Nanobody design against a bacterial nucleoid-associated protein

The surface this nanobody covers is one face of a helix, together with a neighboring glycine-rich loop, on the nucleoid-associated protein E4H34_05265 from Alphaproteobacteria. Acidic side chains line the helix, with small and hydrophobic residues between them. All structures here are models, and every effect on binding is a computed estimate that no experiment has checked.

Target sequence: MREILEQAKQMQQKAADMQRAMADVEVEGAAGGGMVRAVLSGNGVLKRVIIDPSLMKESEREILEDLVVAAHGDAKAKLERRMADEMKELAGKFGLPPGLGI

Starting nanobody: QVQLVESGGGLVQVGGSLRLSCVVSGSISDLNIIGWYRQAPGKRREMVADILRRDRTLYAGSVKGRFTISRDNAKKTSYLQMNNVKPEDTGVYYCRLYDGLAYWGQGTQVTVSS

Predicted structure:
């Protein structure tokens, strides 16, 4: 029992360290076949939006708006998957079942 | 929980037609941004078509003029009408919805035979 509690404490410390390091991680989402891309940091901050020049006209404004929303949603989904995978790998490194959340 | 279920895939001869459906269920705000992607074996998933607000549409160049995307908001369903299909259209077709996050279906196989 004590050994399991010590491992859980070490895992919690490593998870906290990983969360702090995630500020330097970037994920990219895309929409419209790549015409809009959005880059989020590991802590969810929108860092950049990259827009295909063909969308830079008045007639394309609403398409651009929708594609920015979609690219952000794609990036956010990737970030959530990345975080879940990192936590799963960390739990496995300490011999814990996936999803325990220790 | 949001679920997207594709259907209508199968075997189709070159030059033929096929209609895919994507039924969306669960707690969603709207279908304002929904589309179709495909993946051939050994290739990256690529955009096929999107339908956006006010029914504005985008198509990959390889399918423009042959495929038509549509949406029925009352049925929470998107359709992909595939006409004049070619061997390169073979792959798994995925529905994609944005509603806060990007959601994906599990896919439906389309196989174009000569």
């Amino acid at each position: 029992m004590r050994e399991i509690l010590e491992q859980a404490k070490q895992m919690q410390q490593k998870a906290a360290d990983m969360q702090r390091a995630m500020a330097d991680v970037e994920v990219e989402g895309a929409a419209g076949g790549g015409m809009v891309r959005a880059v989020l940091s590991g802590n969810g901050v929108l860092k950049r939006v990259i827009i295909d020049p063909s969308l830079m006209k008045e007639s394309e404004r609403e398409i651009l708006e929708d594609l920015v929303v979609a690219a952000h949603g794609d990036a956010k989904a990737k970030l959530e998957r990345r975080m879940a995978d990192e936590m799963k790998e960390l739990a496995g490194k300490f011999g814990l079942p996936p999803g325990l959340g220790i | 929980q949001v679920q997207l279920v594709e259907s209508g895939g199968g075997l189709v001869q070159v030059g033929g037609s096929l209609r895919l459906s994507c039924v969306v269920s669960g707690s969603i705000s709207d279908l304002n941004i929904i589309g179709w992607y495909r993946q051939a074996p050994g290739k990256r998933r690529e955009m096929v078509a999107d339908i956006l607000r006010r029914d504005r549409t985008l198509y990959a160049g390889s399918v423009k003029g042959r495929f038509t995307i549509s949406r029925d908001n009352a049925k929470k369903t998107s359709y992909l009408q595939m006409n004049n299909v070619k061997p390169e259209d073979t792959g798994v077709y995925y529905c994609r919805l944005y509603d806060g996050l990007a959601y994906w279906g599990q896919g439906t196989q389309v196989t174009v035979s000569s």

Residues are numbered sequentially along each chain, without an antibody numbering scheme. At the start, the binder's CDR2 lies over the target's Glu62 to Leu67, and CDR3 follows the helix from Ala70 to Glu80. Binder Ile33 in CDR1 rests on target Asp66 and Val69, while framework Met47 meets the loop at Gly32 and Gly33. Each step makes one swap in the binder and is compared with the best design so far.

Step 1. What does Gly100Asn, in CDR3, do?

Result: The calculation disfavors it. The glycine only grazes target Gly73 and Lys76, and asparagine does no more than brush Gly73. Elsewhere, binder Arg53 loses its salt bridge to target Glu65, and binder Ala102 leaves Asp74. The loop may need glycine's flexibility, so Gly100 stays.

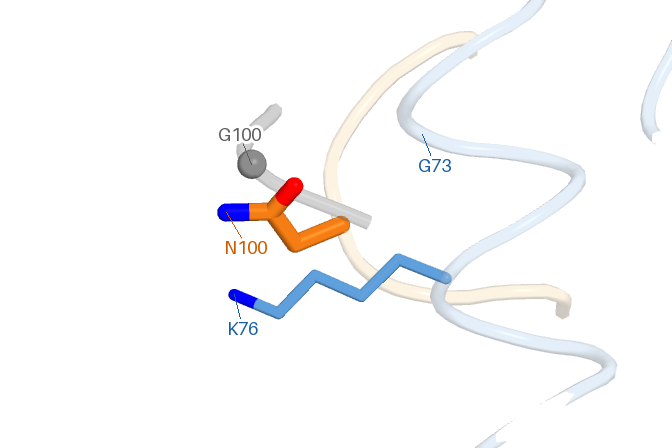
Gly100Asn near target Gly73 and Lys76, with the old side chain in gray, the new one in orange and target residues in blue. Only one of the repeated predictions is pictured each time, with dashes for its possible hydrogen bonds; the text counts only contacts that most of the models share.

Step 2. How does Leu101Asn, the next position in CDR3, fare?

Result: The modelled interaction gets stronger, and Asn101 is carried forward. Leucine lies against target Lys76 and Glu80, whereas asparagine hydrogen-bonds to Lys76. Binder Arg56 gains a hydrogen bond to the backbone of target Ser59. Binder Ala102 trades its backbone bond to Gly73 and its contact with Asp74 for simple packing on Gly73. An amide is plausible beside charged residues, but with so much shifting, the cause of the gain is uncertain.

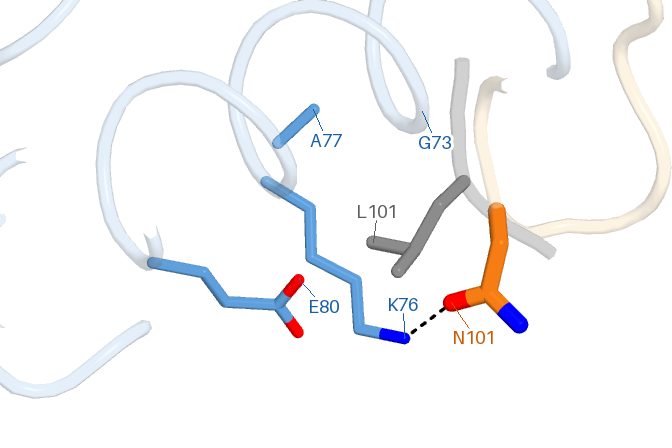
Leu101Asn beside target Gly73, Lys76, Ala77 and Glu80.

Step 3. What follows from Leu52Phe in CDR2?

Result: This design is expected to be a much weaker binder and is dropped. Phenylalanine touches the same target residues as leucine: Ile63, Asp66 and Leu67. Although binder Arg96 gains contact with Asp74, binder Leu58 loses Met35 and Ala102 loses Gly73. The rigid ring probably fits this patch poorly and disturbs nearby packing.

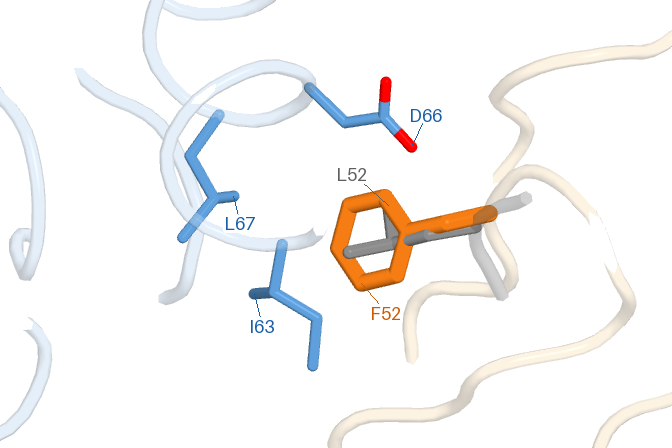
Leu52Phe with target Ile63, Asp66 and Leu67.

Step 4. How does Leu58Tyr, also in CDR2, compare?

Result: It is strongly disfavored by the calculation, and leucine remains. Leu58 nestles against target Met35, Ile63 and Leu67, a wholly hydrophobic group. With tyrosine, the model finds no reliable placement for the binder, so new contacts cannot be described. A bulky ring with a polar tip may be hard to accommodate there.

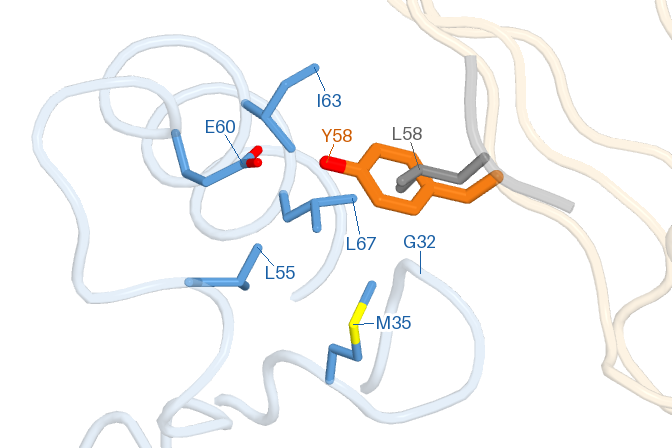
Leu58Tyr amid target Gly32, Met35, Leu55, Glu60, Ile63 and Leu67.

Step 5. What is the effect of Tyr98Trp in CDR3?

Result: The modelled interaction becomes far weaker, and the swap is discarded. Tyrosine rests on target Ala70. Tryptophan keeps that contact and adds a hydrogen bond to the Ala70 backbone, so the contacts do not explain the decline. The larger ring may simply be too bulky this close to the helix.

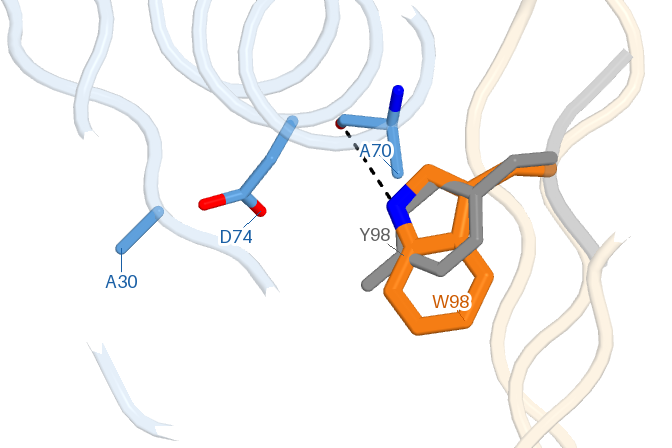
Tyr98Trp near target Ala30, Ala70 and Asp74.

Step 6. What happens with Leu58Ala in CDR2?

Result: A much weaker binder is expected, so Leu58 is kept. Alanine loses target Met35, Ile63 and Leu67 and touches only Gly32. The whole binder shifts: its Ile33 moves from target Val69 to Leu67, its Met47 leaves Gly32, and its Leu52 leaves Ile63. New contacts, including a hydrogen bond from binder Asp50 to the Gly32 backbone, do not compensate. Leucine appears to anchor the binder by filling space that a methyl group cannot.

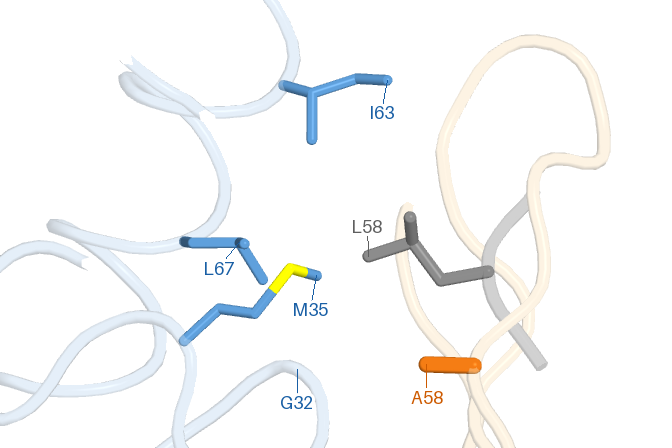
Leu58Ala with target Gly32, Met35, Ile63 and Leu67.

Step 7. What does Tyr98Ile do in CDR3?

Result: The calculation favors it, and Ile98 joins Asn101 in the best design so far. Where tyrosine meets only target Ala70, isoleucine lies across Val69, Ala70 and Gly73. A compact, branched side chain probably suits this low, nonpolar stretch better than a ring does.

The surroundings adjust too. Binder Arg96 gains a hydrogen bond to the backbone of target Ala30. Binder Asn101 gives up its bond to Lys76, settles against Ala77 and bonds to that residue's backbone. Binder Arg56 loses its links to Ser59 and Glu60.

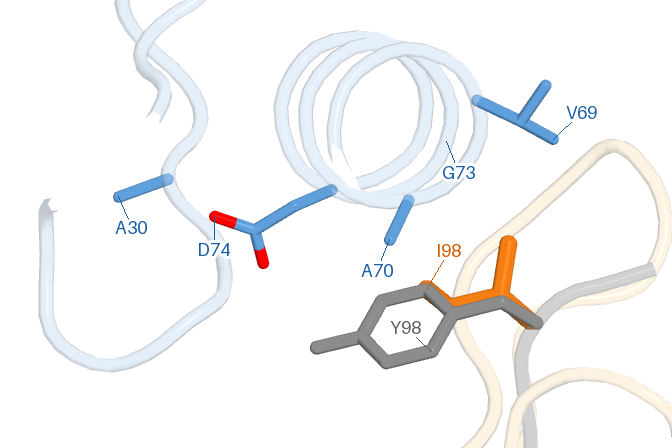
Tyr98Ile among target Ala30, Val69, Ala70, Gly73 and Asp74.

Step 8. How does Leu52Val in CDR2 fare?

Result: The calculation strongly disfavors it, and Leu52 stays. Leucine's packing on target Ile63, Asp66 and Leu67 gives way to a complex too uncertain to interpret. Valine is also hydrophobic, but it is shorter and branches closer to the backbone, so it may not reach the same surface.

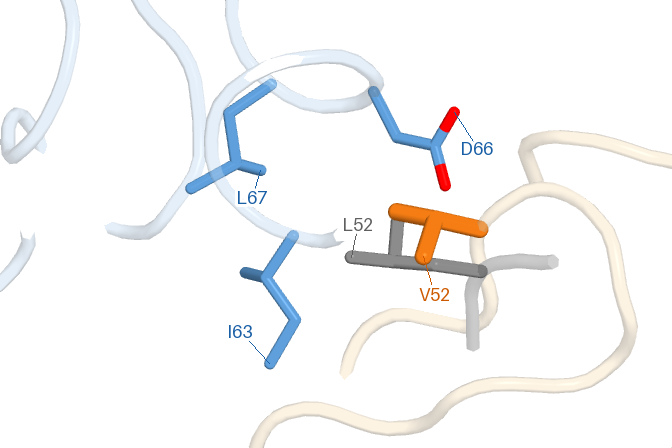
Leu52Val facing target Ile63, Asp66 and Leu67.

Step 9. What comes of Asn101Val in CDR3?

Result: The modelled interaction is essentially unchanged, and Asn101 is retained. Asparagine now packs against target Ala77 and hydrogen-bonds to its backbone and to Glu80. Valine offers only contact with Lys76. Since the outcome holds steady, those hydrogen bonds seem dispensable, perhaps because water can serve the same groups.

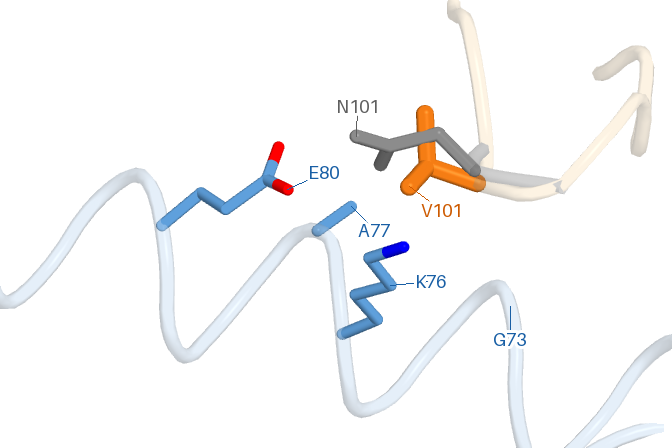
Asn101Val beside target Gly73, Lys76, Ala77 and Glu80.

Step 10. What does Leu58Phe change in CDR2?

Result: The modelled interaction weakens greatly, and the swap is dropped. Phenylalanine keeps leucine's contacts with target Met35, Ile63 and Leu67 and adds Gly32. However, binder Met47 comes away from Gly32 and Gly33, and binder Arg96 loses the Ala30 backbone, while polar contacts form at Glu60, Glu62 and Lys76. The ring may wedge the binder off the target's loop. With tyrosine and alanine also disfavored, this site seems to select for leucine's size and shape.

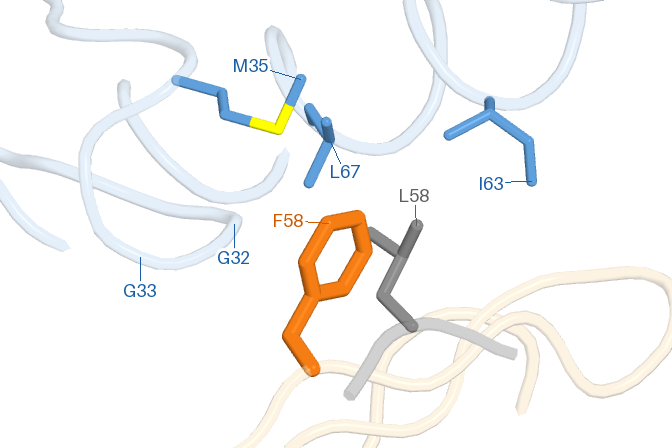
Leu58Phe with target Gly32, Gly33, Met35, Ile63 and Leu67.

Step 11. How does Arg54His in CDR2 compare?

Result: It is expected to be a far weaker binder, so Arg54 remains. Arginine forms a salt bridge with target Glu62, which histidine merely touches. Neighboring binder Arg53 also loses its bridge to Glu65. Histidine is shorter and mostly uncharged at neutral pH, which probably makes it a poor partner for this acidic cluster.

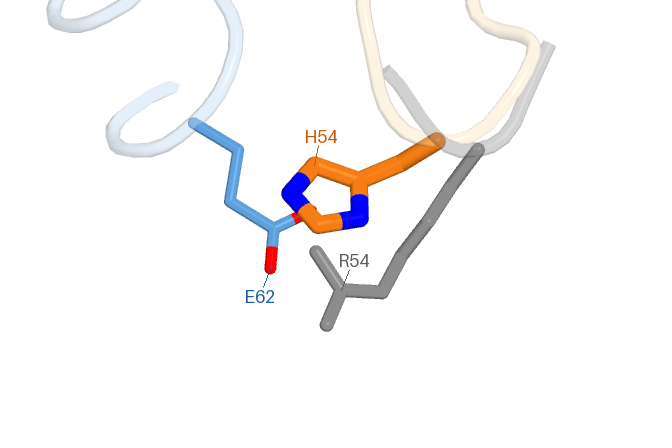
Arg54His opposite target Glu62.

Step 12. What is the effect of Arg53Gln in CDR2?

Result: The swap is disfavored by the calculation and is not kept. Arginine forms salt bridges with target Glu65 and Asp66. Glutamine preserves the packing and backbone hydrogen bond at Asp66, and its side chain bonds there too, but the salt bridges are gone. Binder Arg54 picks up Glu65 and binder Ile33 gains Ala70, which may soften the loss. A neutral amide seems only a partial substitute for the charge.

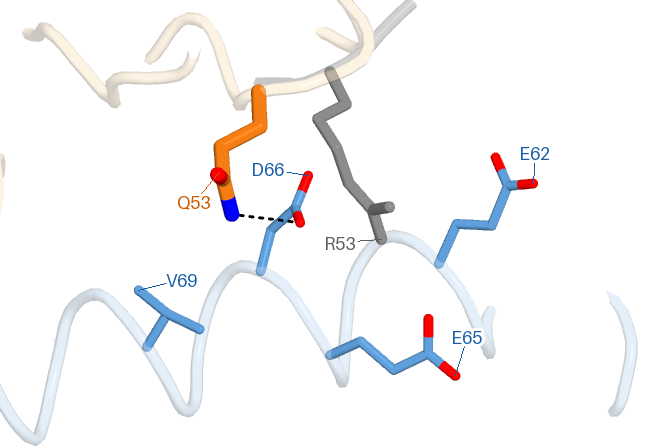
Arg53Gln near target Glu62, Glu65, Asp66 and Val69.

Step 13. What happens with Asn101Arg in CDR3?

Result: The calculation has no clear preference, and Asn101 stays. In place of asparagine's hydrogen bonds to target Ala77 and Glu80, arginine lies along Lys76 and Ala77 and forms a salt bridge with Glu80. Repulsion from Lys76 may offset that bridge, or this edge of the interface may contribute little.

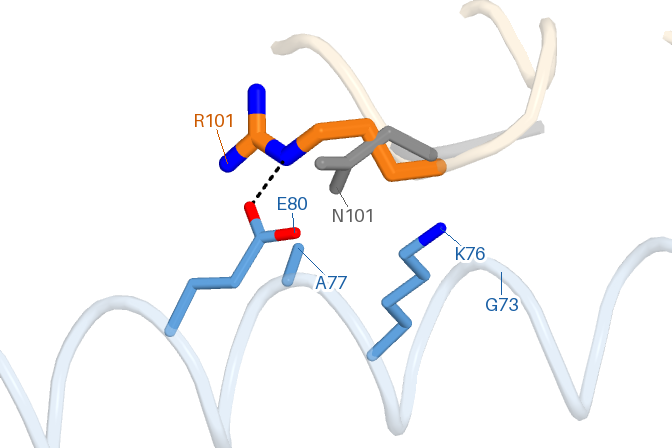
Asn101Arg beside target Gly73, Lys76, Ala77 and Glu80.

Step 14. How does Asn101Ile fare at the same position?

Result: It is expected to bind about equally well, so asparagine is again retained. Isoleucine replaces the hydrogen bonds with packing against target Lys76, Ala77 and Glu80. Polar, charged and hydrophobic residues thus perform alike here once Ile98 is present. The earlier gain from replacing leucine, made alongside Tyr98, cannot be read as a general need for polarity.

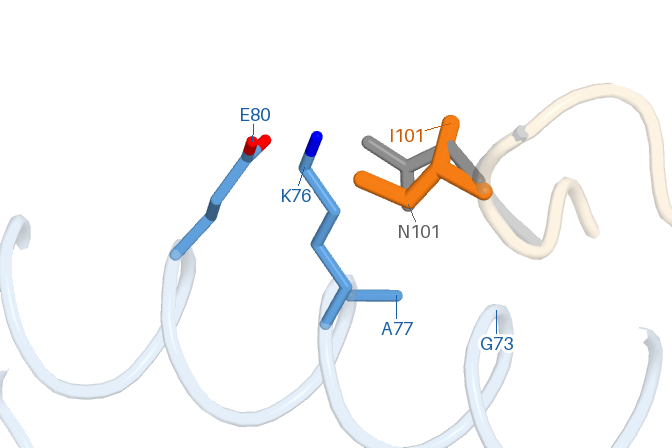
Asn101Ile beside target Gly73, Lys76, Ala77 and Glu80.

Step 15. What follows from Leu52Ala in CDR2?

Result: The calculation heavily disfavors it, and leucine is kept. Alanine removes most of the side chain that meets target Ile63, Asp66 and Leu67, and no dependable arrangement of the complex emerges. Together with valine and phenylalanine, this suggests a close fit that tolerates neither a shorter chain nor a ring.

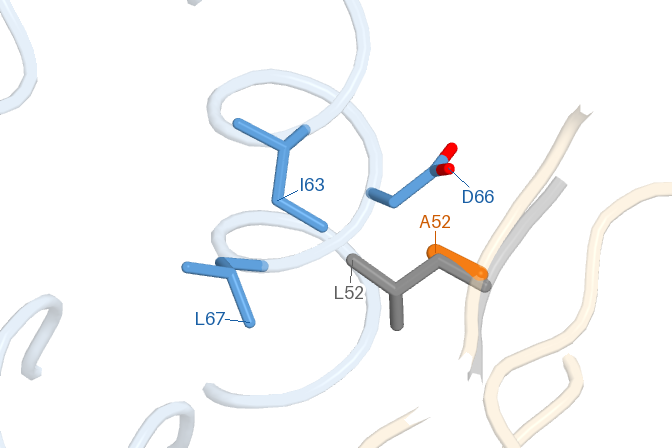
Leu52Ala facing target Ile63, Asp66 and Leu67.

Step 16. What does Arg56Glu do in CDR2?

Result: The modelled interaction gets much weaker, and Arg56 stays. Both side chains rest on target Ile63, so the direct contact explains little. Binder Arg54 gains salt bridges to Glu65 and Asp66, but Arg53 loses Glu65, Leu52 loses Leu67, and Ile33 slides from Val69 to Ala70. A negative charge near target Glu60 and Glu62 is probably repelled, unsettling the loop.

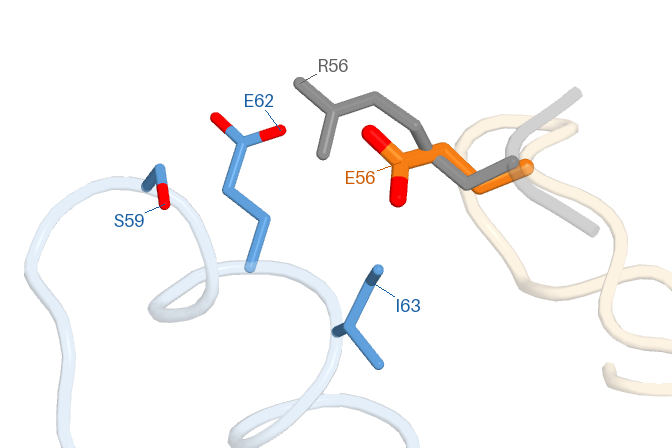
Arg56Glu near target Ser59, Glu62 and Ile63.

The best design overall carries Leu101Asn and Tyr98Ile. It is expected to be a much stronger binder than the starting nanobody, and its interface is modelled with confidence.

Final sequence: QVQLVESGGGLVQVGGSLRLSCVVSGSISDLNIIGWYRQAPGKRREMVADILRRDRTLYAGSVKGRFTISRDNAKKTSYLQMNNVKPEDTGVYYCRLIDGNAYWGQGTQVTVSS

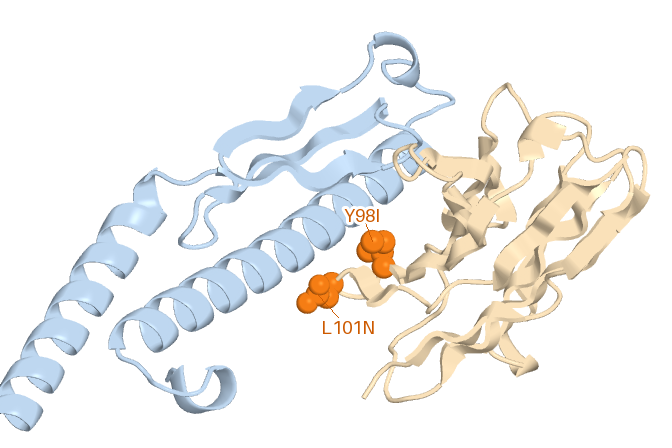
The whole final complex, with the target in pale blue, the binder in pale orange and the side chains that differ from the start as orange spheres.

What does this target want from a binder? The predictions favor leucines at binder positions 52 and 58, which together cover target Met35, Ile63 and Leu67. They also favor arginines at 53, 54 and 56, facing the acidic end of the helix around target Glu62, Glu65 and Asp66. In CDR3, they prefer isoleucine at 98, against target Val69, Ala70 and Gly73, and glycine over asparagine at 100. Position 101 is permissive, with asparagine, valine, arginine and isoleucine faring alike. Binder Ile33, Met47, Arg96 and Ala102 also make contact but are never varied, so their preferences are unknown.

The predictions argue against aromatic rings at 52, 58 and 98, against shortening either leucine, and against removing or reversing the positive charges of CDR2. On this surface, fit and charge appear to matter more than an extra hydrogen bond.